The target is a DUF5640 domain-containing protein from Bacillota, possibly a single domain of it: MTLATLLLALVGCGAGNIYGAWQAQAMDGLVFEFEKDGGFSVRQPDDPGNVLRGSYTLVGEAGIEILLEGGEERFSGTYAIASGELVLILSGERQYFSRYRG

The starting nanobody, numbered sequentially along its chain: QVQLQESGGGLVQPGGSLRLSCAASGDISGYLSIGWYRQAPGHQRELVAVKSVLRSTKYTESVKGRFTISRDNARKMVYLQMNSLKPEDTAVYYCNAVLIRRRGGRAVEEDYWGQGTQVTVSS

Here is the predicted structure of the unmutated complex.
Amino acid sequence: MTLATLLLALVGCGAGNIYGAWQAQAMDGLVFEFEKDGGFSVRQPDDPGNVLRGSYTLVGEAGIEILLEGGEERFSGTYAIASGELVLILSGERQYFSRYRG
Amino acid sequence: QVQLQESGGGLVQPGGSLRLSCAASGDISGYLSIGWYRQAPGHQRELVAVKSVLRSTKYTESVKGRFTISRDNARKMVYLQMNSLKPEDTAVYYCNAVLIRRRGGRAVEEDYWGQGTQVTVSS
Repeated sequence: MTLATLLLALVGCGAGNIYGAWQAQAMDGLVFEFEKDGGFSVRQPDDPGNVLRGSYTLVGEAGIEILLEGGEERFSGTYAIASGELVLILSGERQYFSRYRG
Repeated sequence: QVQLQESGGGLVQPGGSLRLSCAASGDISGYLSIGWYRQAPGHQRELVAVKSVLRSTKYTESVKGRFTISRDNARKMVYLQMNSLKPEDTAVYYCNAVLIRRRGGRAVEEDYWGQGTQVTVSS
């Protein structure tokens, strides 16, 4: 019996972490992508070659900061993930996302 | 270089509708925001409706429920549907885009503005 199997299930579940692509329910369905190395991107699903790139940092238990390359504004806030939904509160605005499969 | 060109303005009676269009030429990839501002004689230019990549779409209070901004990415167009027009909506309407551009290897924000299109609402 292995505690490692239980720990791997907790660590390896994509539904419980921010990594990967998420589609906004608003904002014309923009797709946000969070890379494990701290990379961030935003794109439109109907124009996937047009990508804004930047970085993000997770702060504490639920904090997040996003900075777009070349952008003047740093977006700060919180995130939560439950039941396959991502909720971001950035600069005081709440936005809802579902997993994007492509 | 990016160029923005508005069209669809004109004279309309109160209660009527117009749709403004903004056509973008050049590379509009990398936009942070795109939308519409207006300027009436003797007043400063004011935000009407703006879509942003990290913020909710914003409307000035006086147009909420009457105006709708939309985008057609395939045609590189941004629209402003204006319903229930009032004389106080009379202004020159400007398309604006804020883009990330590379200059000398750096990424920077740059503003782009169209020439404007006149909307006149009168009896």

All structures and outcomes here are computed rather than measured, with each effect reflecting how a predicted interface scores.

What does L54P do in the binder's CDR2?

Prediction: It scores far below the starting design, with no reliable binding pose. L54 rests against the target's F32, F40, L68 and F75, a hydrophobic patch. Proline probably reaches too little of it and may also distort the loop.

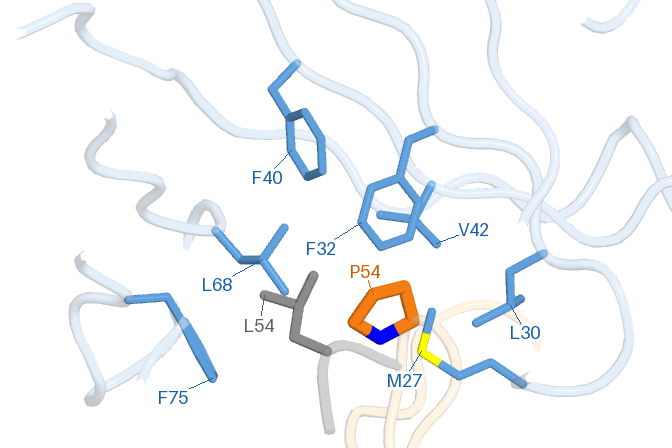
L54P overlaid on the earlier pose near target F32, F40, L68 and F75, with the old side chain gray, the new one orange and target residues blue. Each close-up shows one of several predicted models, with close polar atoms joined by dashes; the text goes by what most predictions agree on, which may be fewer bonds.

How does E109R fare in CDR3?

Prediction: The modelled interface deteriorates sharply, leaving the pose uncertain. E109 hydrogen-bonds to the backbone of target G70 and E72 and lies against G71 and E72. Arginine removes a like-charge pairing with E72, but the glutamate's fit to this loop seems to matter more.

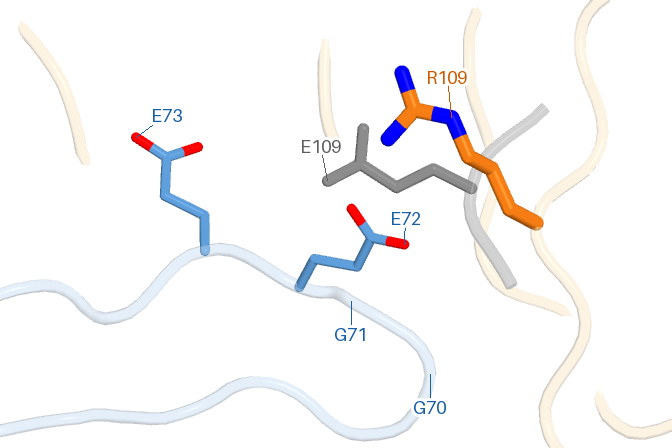
E109R beside target G70, G71, E72 and E73.

What happens with L54M?

Prediction: The modelled interaction gets stronger. Methionine keeps leucine's contacts with target F32, F40, L68 and F75 and adds I66, suggesting that a longer, flexible chain suits the patch. Binder V53 loses touch with target L52, and binder R55 with F75, but this becomes the best design so far.

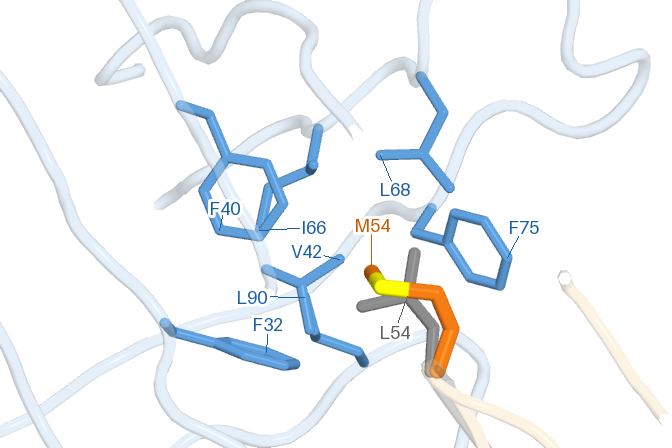
L54M among target F32, F40, I66, L68 and F75.

What about E109N?

Prediction: It scores far below the best design so far. The shorter, neutral asparagine only grazes target E72, and the hydrogen bonds to G70 and E72 disappear. Binder I100 also loses target G70, and binder L32 loses L52. Glutamate's reach and bonding apparently help seat CDR3.

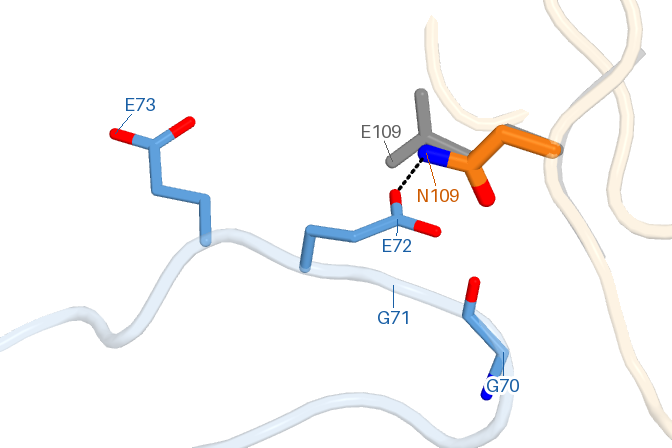
E109N next to target G70, G71 and E72.

What is the effect of I100E in CDR3?

Prediction: The modelled interaction gets much weaker, and no dependable pose emerges. I100 sits against target L52 and G70. A charged carboxylate is probably costly on that nonpolar surface, especially near the acidic E69.

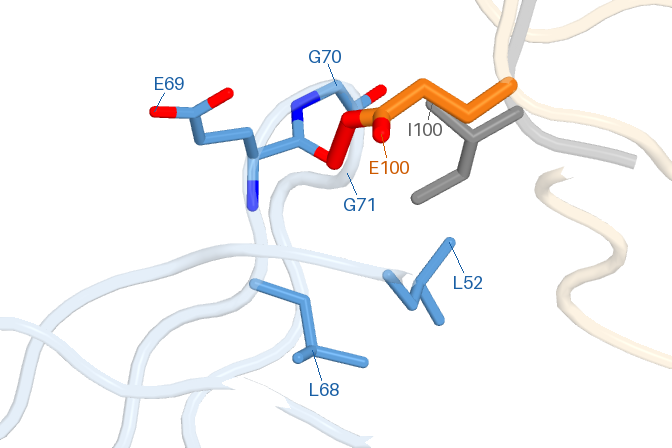
I100E near target L52, L68, E69 and G70.

Where does R55N in CDR2 leave the design?

Prediction: Far below the best design so far, with its placement unresolved. R55 forms a salt bridge with target E73 and leans on E93. Asparagine has neither the charge nor the length, which likely explains the drop.

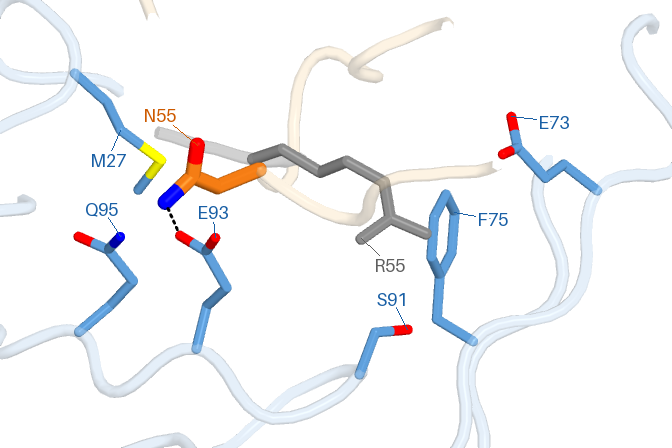
R55N with target E73, F75 and E93.

What comes of G30D/S56A, in CDR1 and CDR2?

Prediction: The modelled interface deteriorates badly and has no trustworthy pose. G30 hydrogen-bonds through its backbone to target N50, while S56 bonds to E93 and Q95. Aspartate adds charge against an already acidic target, and alanine removes a hydroxyl. Either could be responsible.

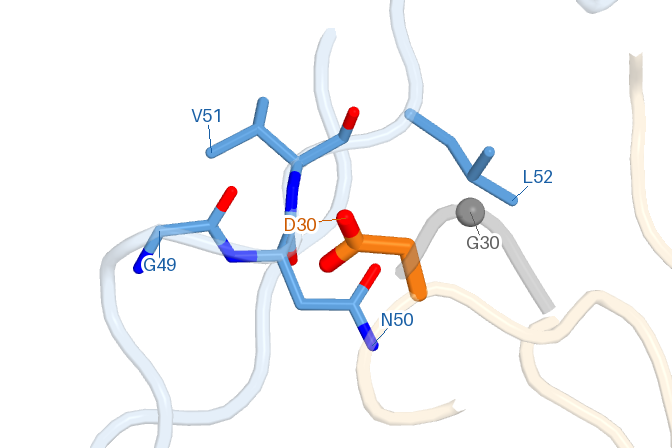
G30D overlaid on the earlier pose near target G49, N50 and L52.

How does Y31D/V53I, in the same loops, compare?

Prediction: It scores far below the best design so far, without a convincing pose. Y31 hydrogen-bonds to target Q44, and V53 touches target L30 and V42. Aspartate trades a ring for a negative charge, while isoleucine adds branched bulk, and their effects cannot be separated.

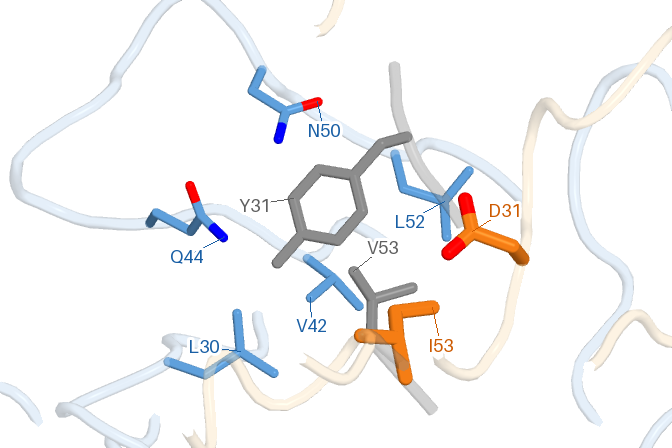
Y31D/V53I with target L30, V42, Q44 and N50.

And G30Y by itself?

Prediction: It scores about level with the best design so far. Tyrosine keeps the backbone hydrogen bond to target N50 and adds packing on L52, while binder N73 loses contact with target D47. The position seems to have room for a ring, but the mutation is not carried forward.

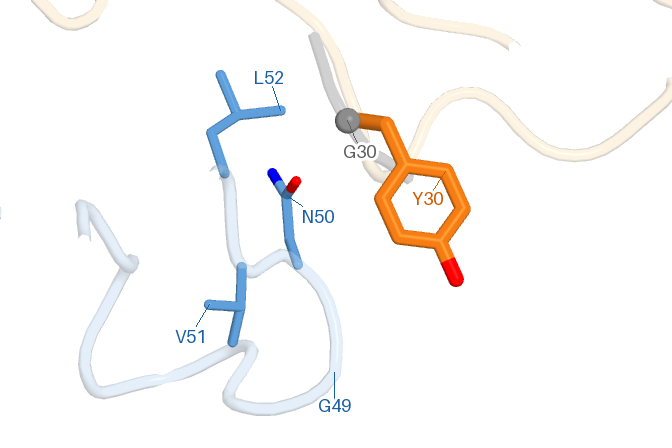
G30Y alongside target G49, N50 and L52.

What does S29Y/V53M do, in CDR1 and CDR2?

Prediction: The modelled interface improves. Where S29 only brushed target N50, tyrosine lies against G49 and N50. M53 retains valine's contacts with target L30 and V42 and extends to R43 and L52.

Neighbors shift too. Binder Y31 gains packing and a backbone hydrogen bond with target N50, and R55 regains F75, while M54 loses I66 and I100 loses L52. The larger side chains plausibly cover the surface better, though neither can be credited alone. Both join L54M in the best design so far.

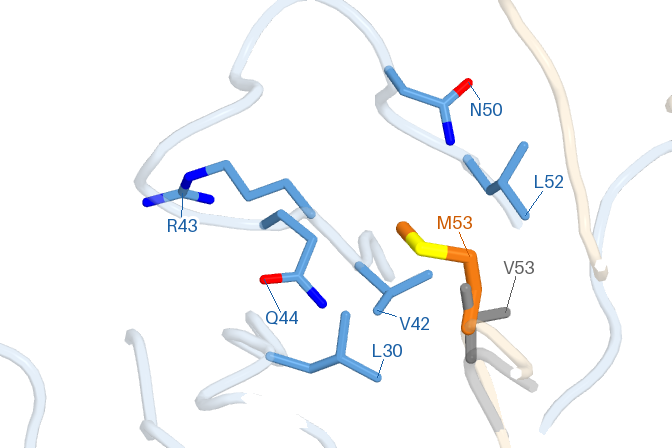
S29Y/V53M, shown at V53M with target L30, V42, R43 and L52.

What follows from R55L/I100S?

Prediction: The modelled interaction weakens greatly, and the pose becomes unreliable. Leucine cannot reproduce R55's salt bridge to target E73. Serine is small and polar where I100 now rests on target L68 and G70. Both losses may contribute.

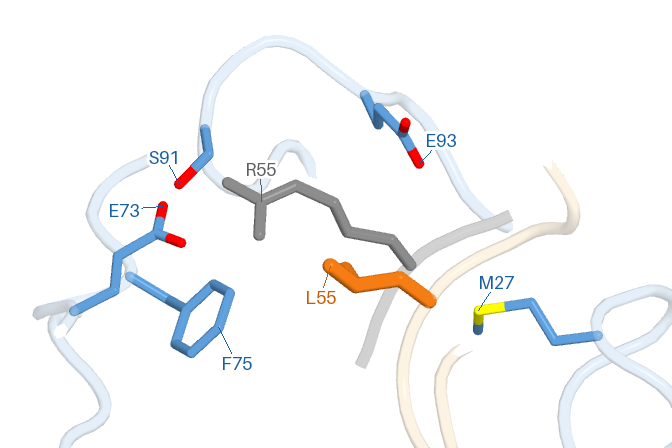
R55L overlaid on the earlier pose near target E73, F75 and E93.

How does Y31E fare alone?

Prediction: It scores far below the best design so far, with no settled pose. Y31 lies against target N50 and bonds to it through the backbone. Glutamate could in principle keep that bond, so the lost ring or a negative charge near target D47 is the likelier cause.

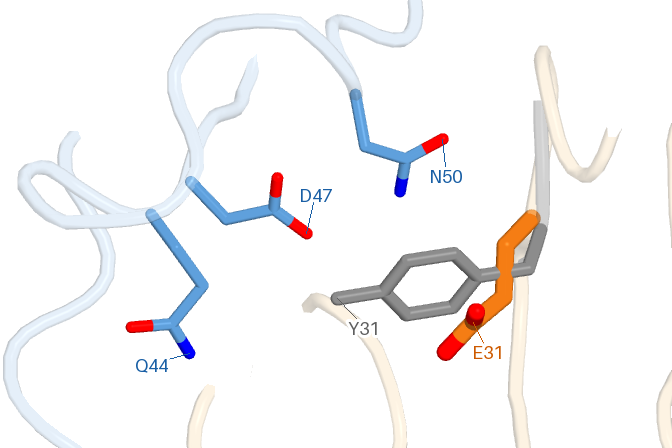
Y31E overlaid on the earlier pose near target Q44, D47 and N50.

What happens with M54L/R55G?

Prediction: The modelled interface deteriorates steeply, leaving the nanobody's position in doubt. Leucine covered target F32, F40, L68 and F75 in the starting design, just as M54 does here. Suspicion therefore falls mainly on glycine, which gives up the E73 salt bridge and packing on F75 and E93, although it is not tested alone.

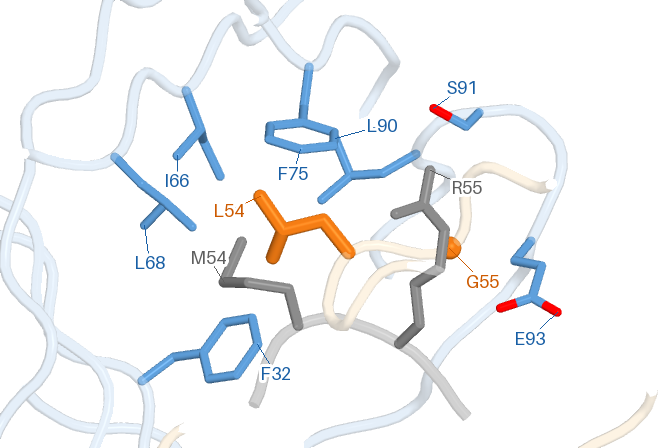
M54L/R55G with target F32, L68, F75 and E93.

What is the result of Y31F/I100S?

Prediction: The modelled interaction is much weaker, with no credible pose. Phenylalanine preserves the ring that meets target N50 but drops its hydroxyl. Serine again removes the nonpolar bulk against target L68 and G70, so this step cannot show whether that hydroxyl matters.

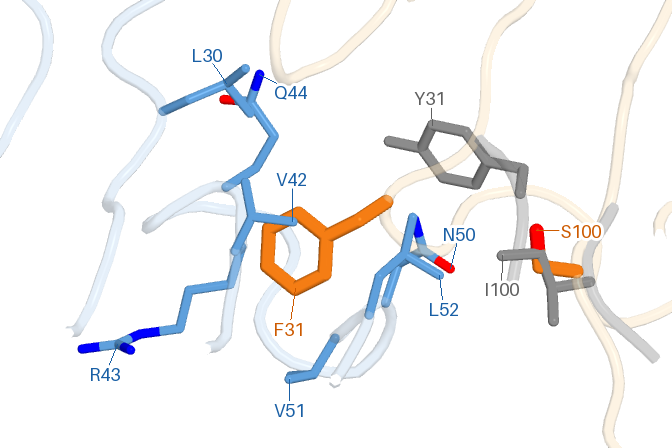
Y31F/I100S overlaid on the earlier pose, with target Q44, N50 and L52.

How about R55I/R102N, in CDR2 and CDR3?

Prediction: The pair scores far below the best design so far and yields no reliable pose. Neutral side chains cannot make the salt bridges from R55 to target E73 and from R102 to target E69. Lost charge pairing is a plausible cause, but R102's share is unknown.

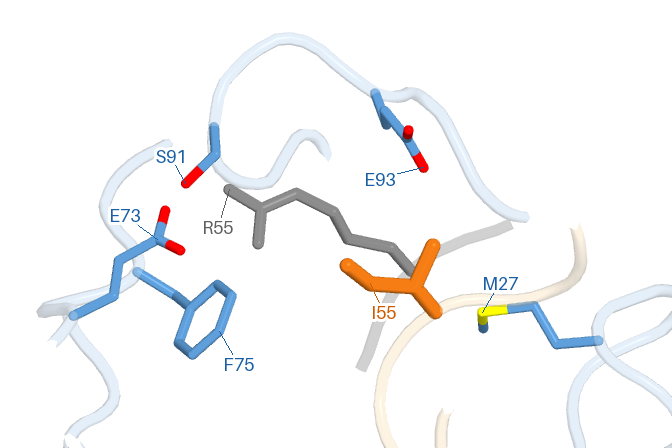
R55I overlaid on the earlier pose near target E73, F75 and E93.

What does Y31Q/L32F do in CDR1?

Prediction: The modelled interface deteriorates heavily, and the pose is uncertain. Glutamine removes the ring beside target N50, and phenylalanine may crowd the spot where binder L32 meets target L52. The contacts do not reveal which matters more.

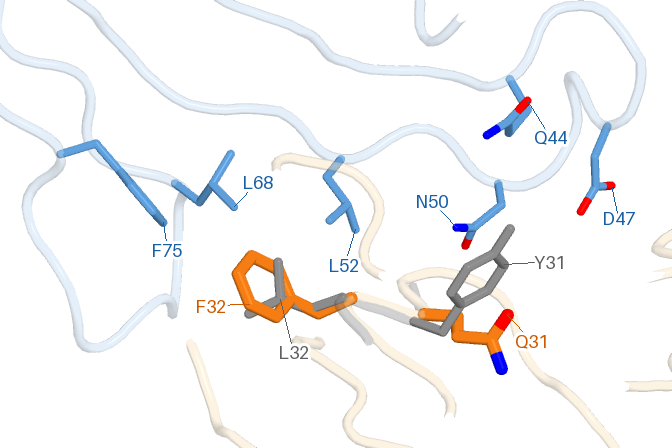
Y31Q/L32F overlaid on the earlier pose near target Q44, N50, L52 and L68.

The best design overall carries S29Y/V53M/L54M. It scores far above the starting design, and its interface is predicted with confidence.

Final sequence: QVQLQESGGGLVQPGGSLRLSCAASGDIYGYLSIGWYRQAPGHQRELVAVKSMMRSTKYTESVKGRFTISRDNARKMVYLQMNSLKPEDTAVYYCNAVLIRRRGGRAVEEDYWGQGTQVTVSS

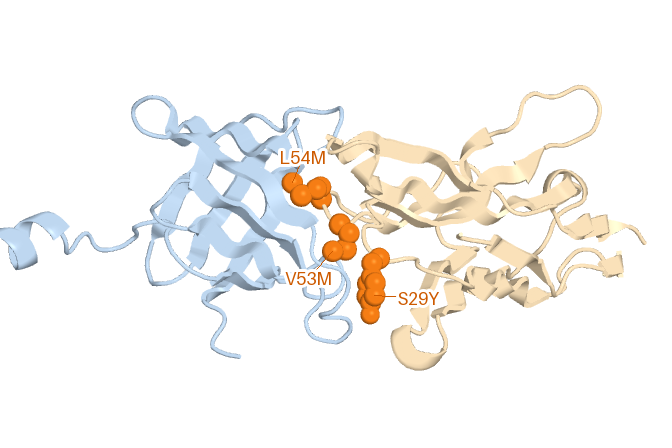
The final complex, with the target pale blue, the binder pale orange and side chains that differ from the start as orange spheres.

For this target, the predictions favor flexible hydrophobic side chains in CDR2. Methionine at binder position 54 covers target F32, F40, L68 and F75, the only gain traced to a single mutation. M53, against target L30, V42, R43 and L52, is favored together with Y29, against G49 and N50. The predictions also support keeping the binder's Y31 beside target N50 and the nonpolar I100 against L68 and G70.

Around that core, they favor R55 paired with target E73, since every variant replacing it scores far lower, and E109 bonded to the backbone of G70 and E72 despite the nearby like charge. The final model also has salt bridges from binder K51, R71 and R102 to target D28, D47 and E69 respectively, and hydrogen bonds from S56 to E93 and Q95, though none of these is tested alone.

The mutations to avoid, by these predictions, are proline at binder position 54, glutamate at 31 or 100, a neutral residue at 55, and arginine or asparagine at 109.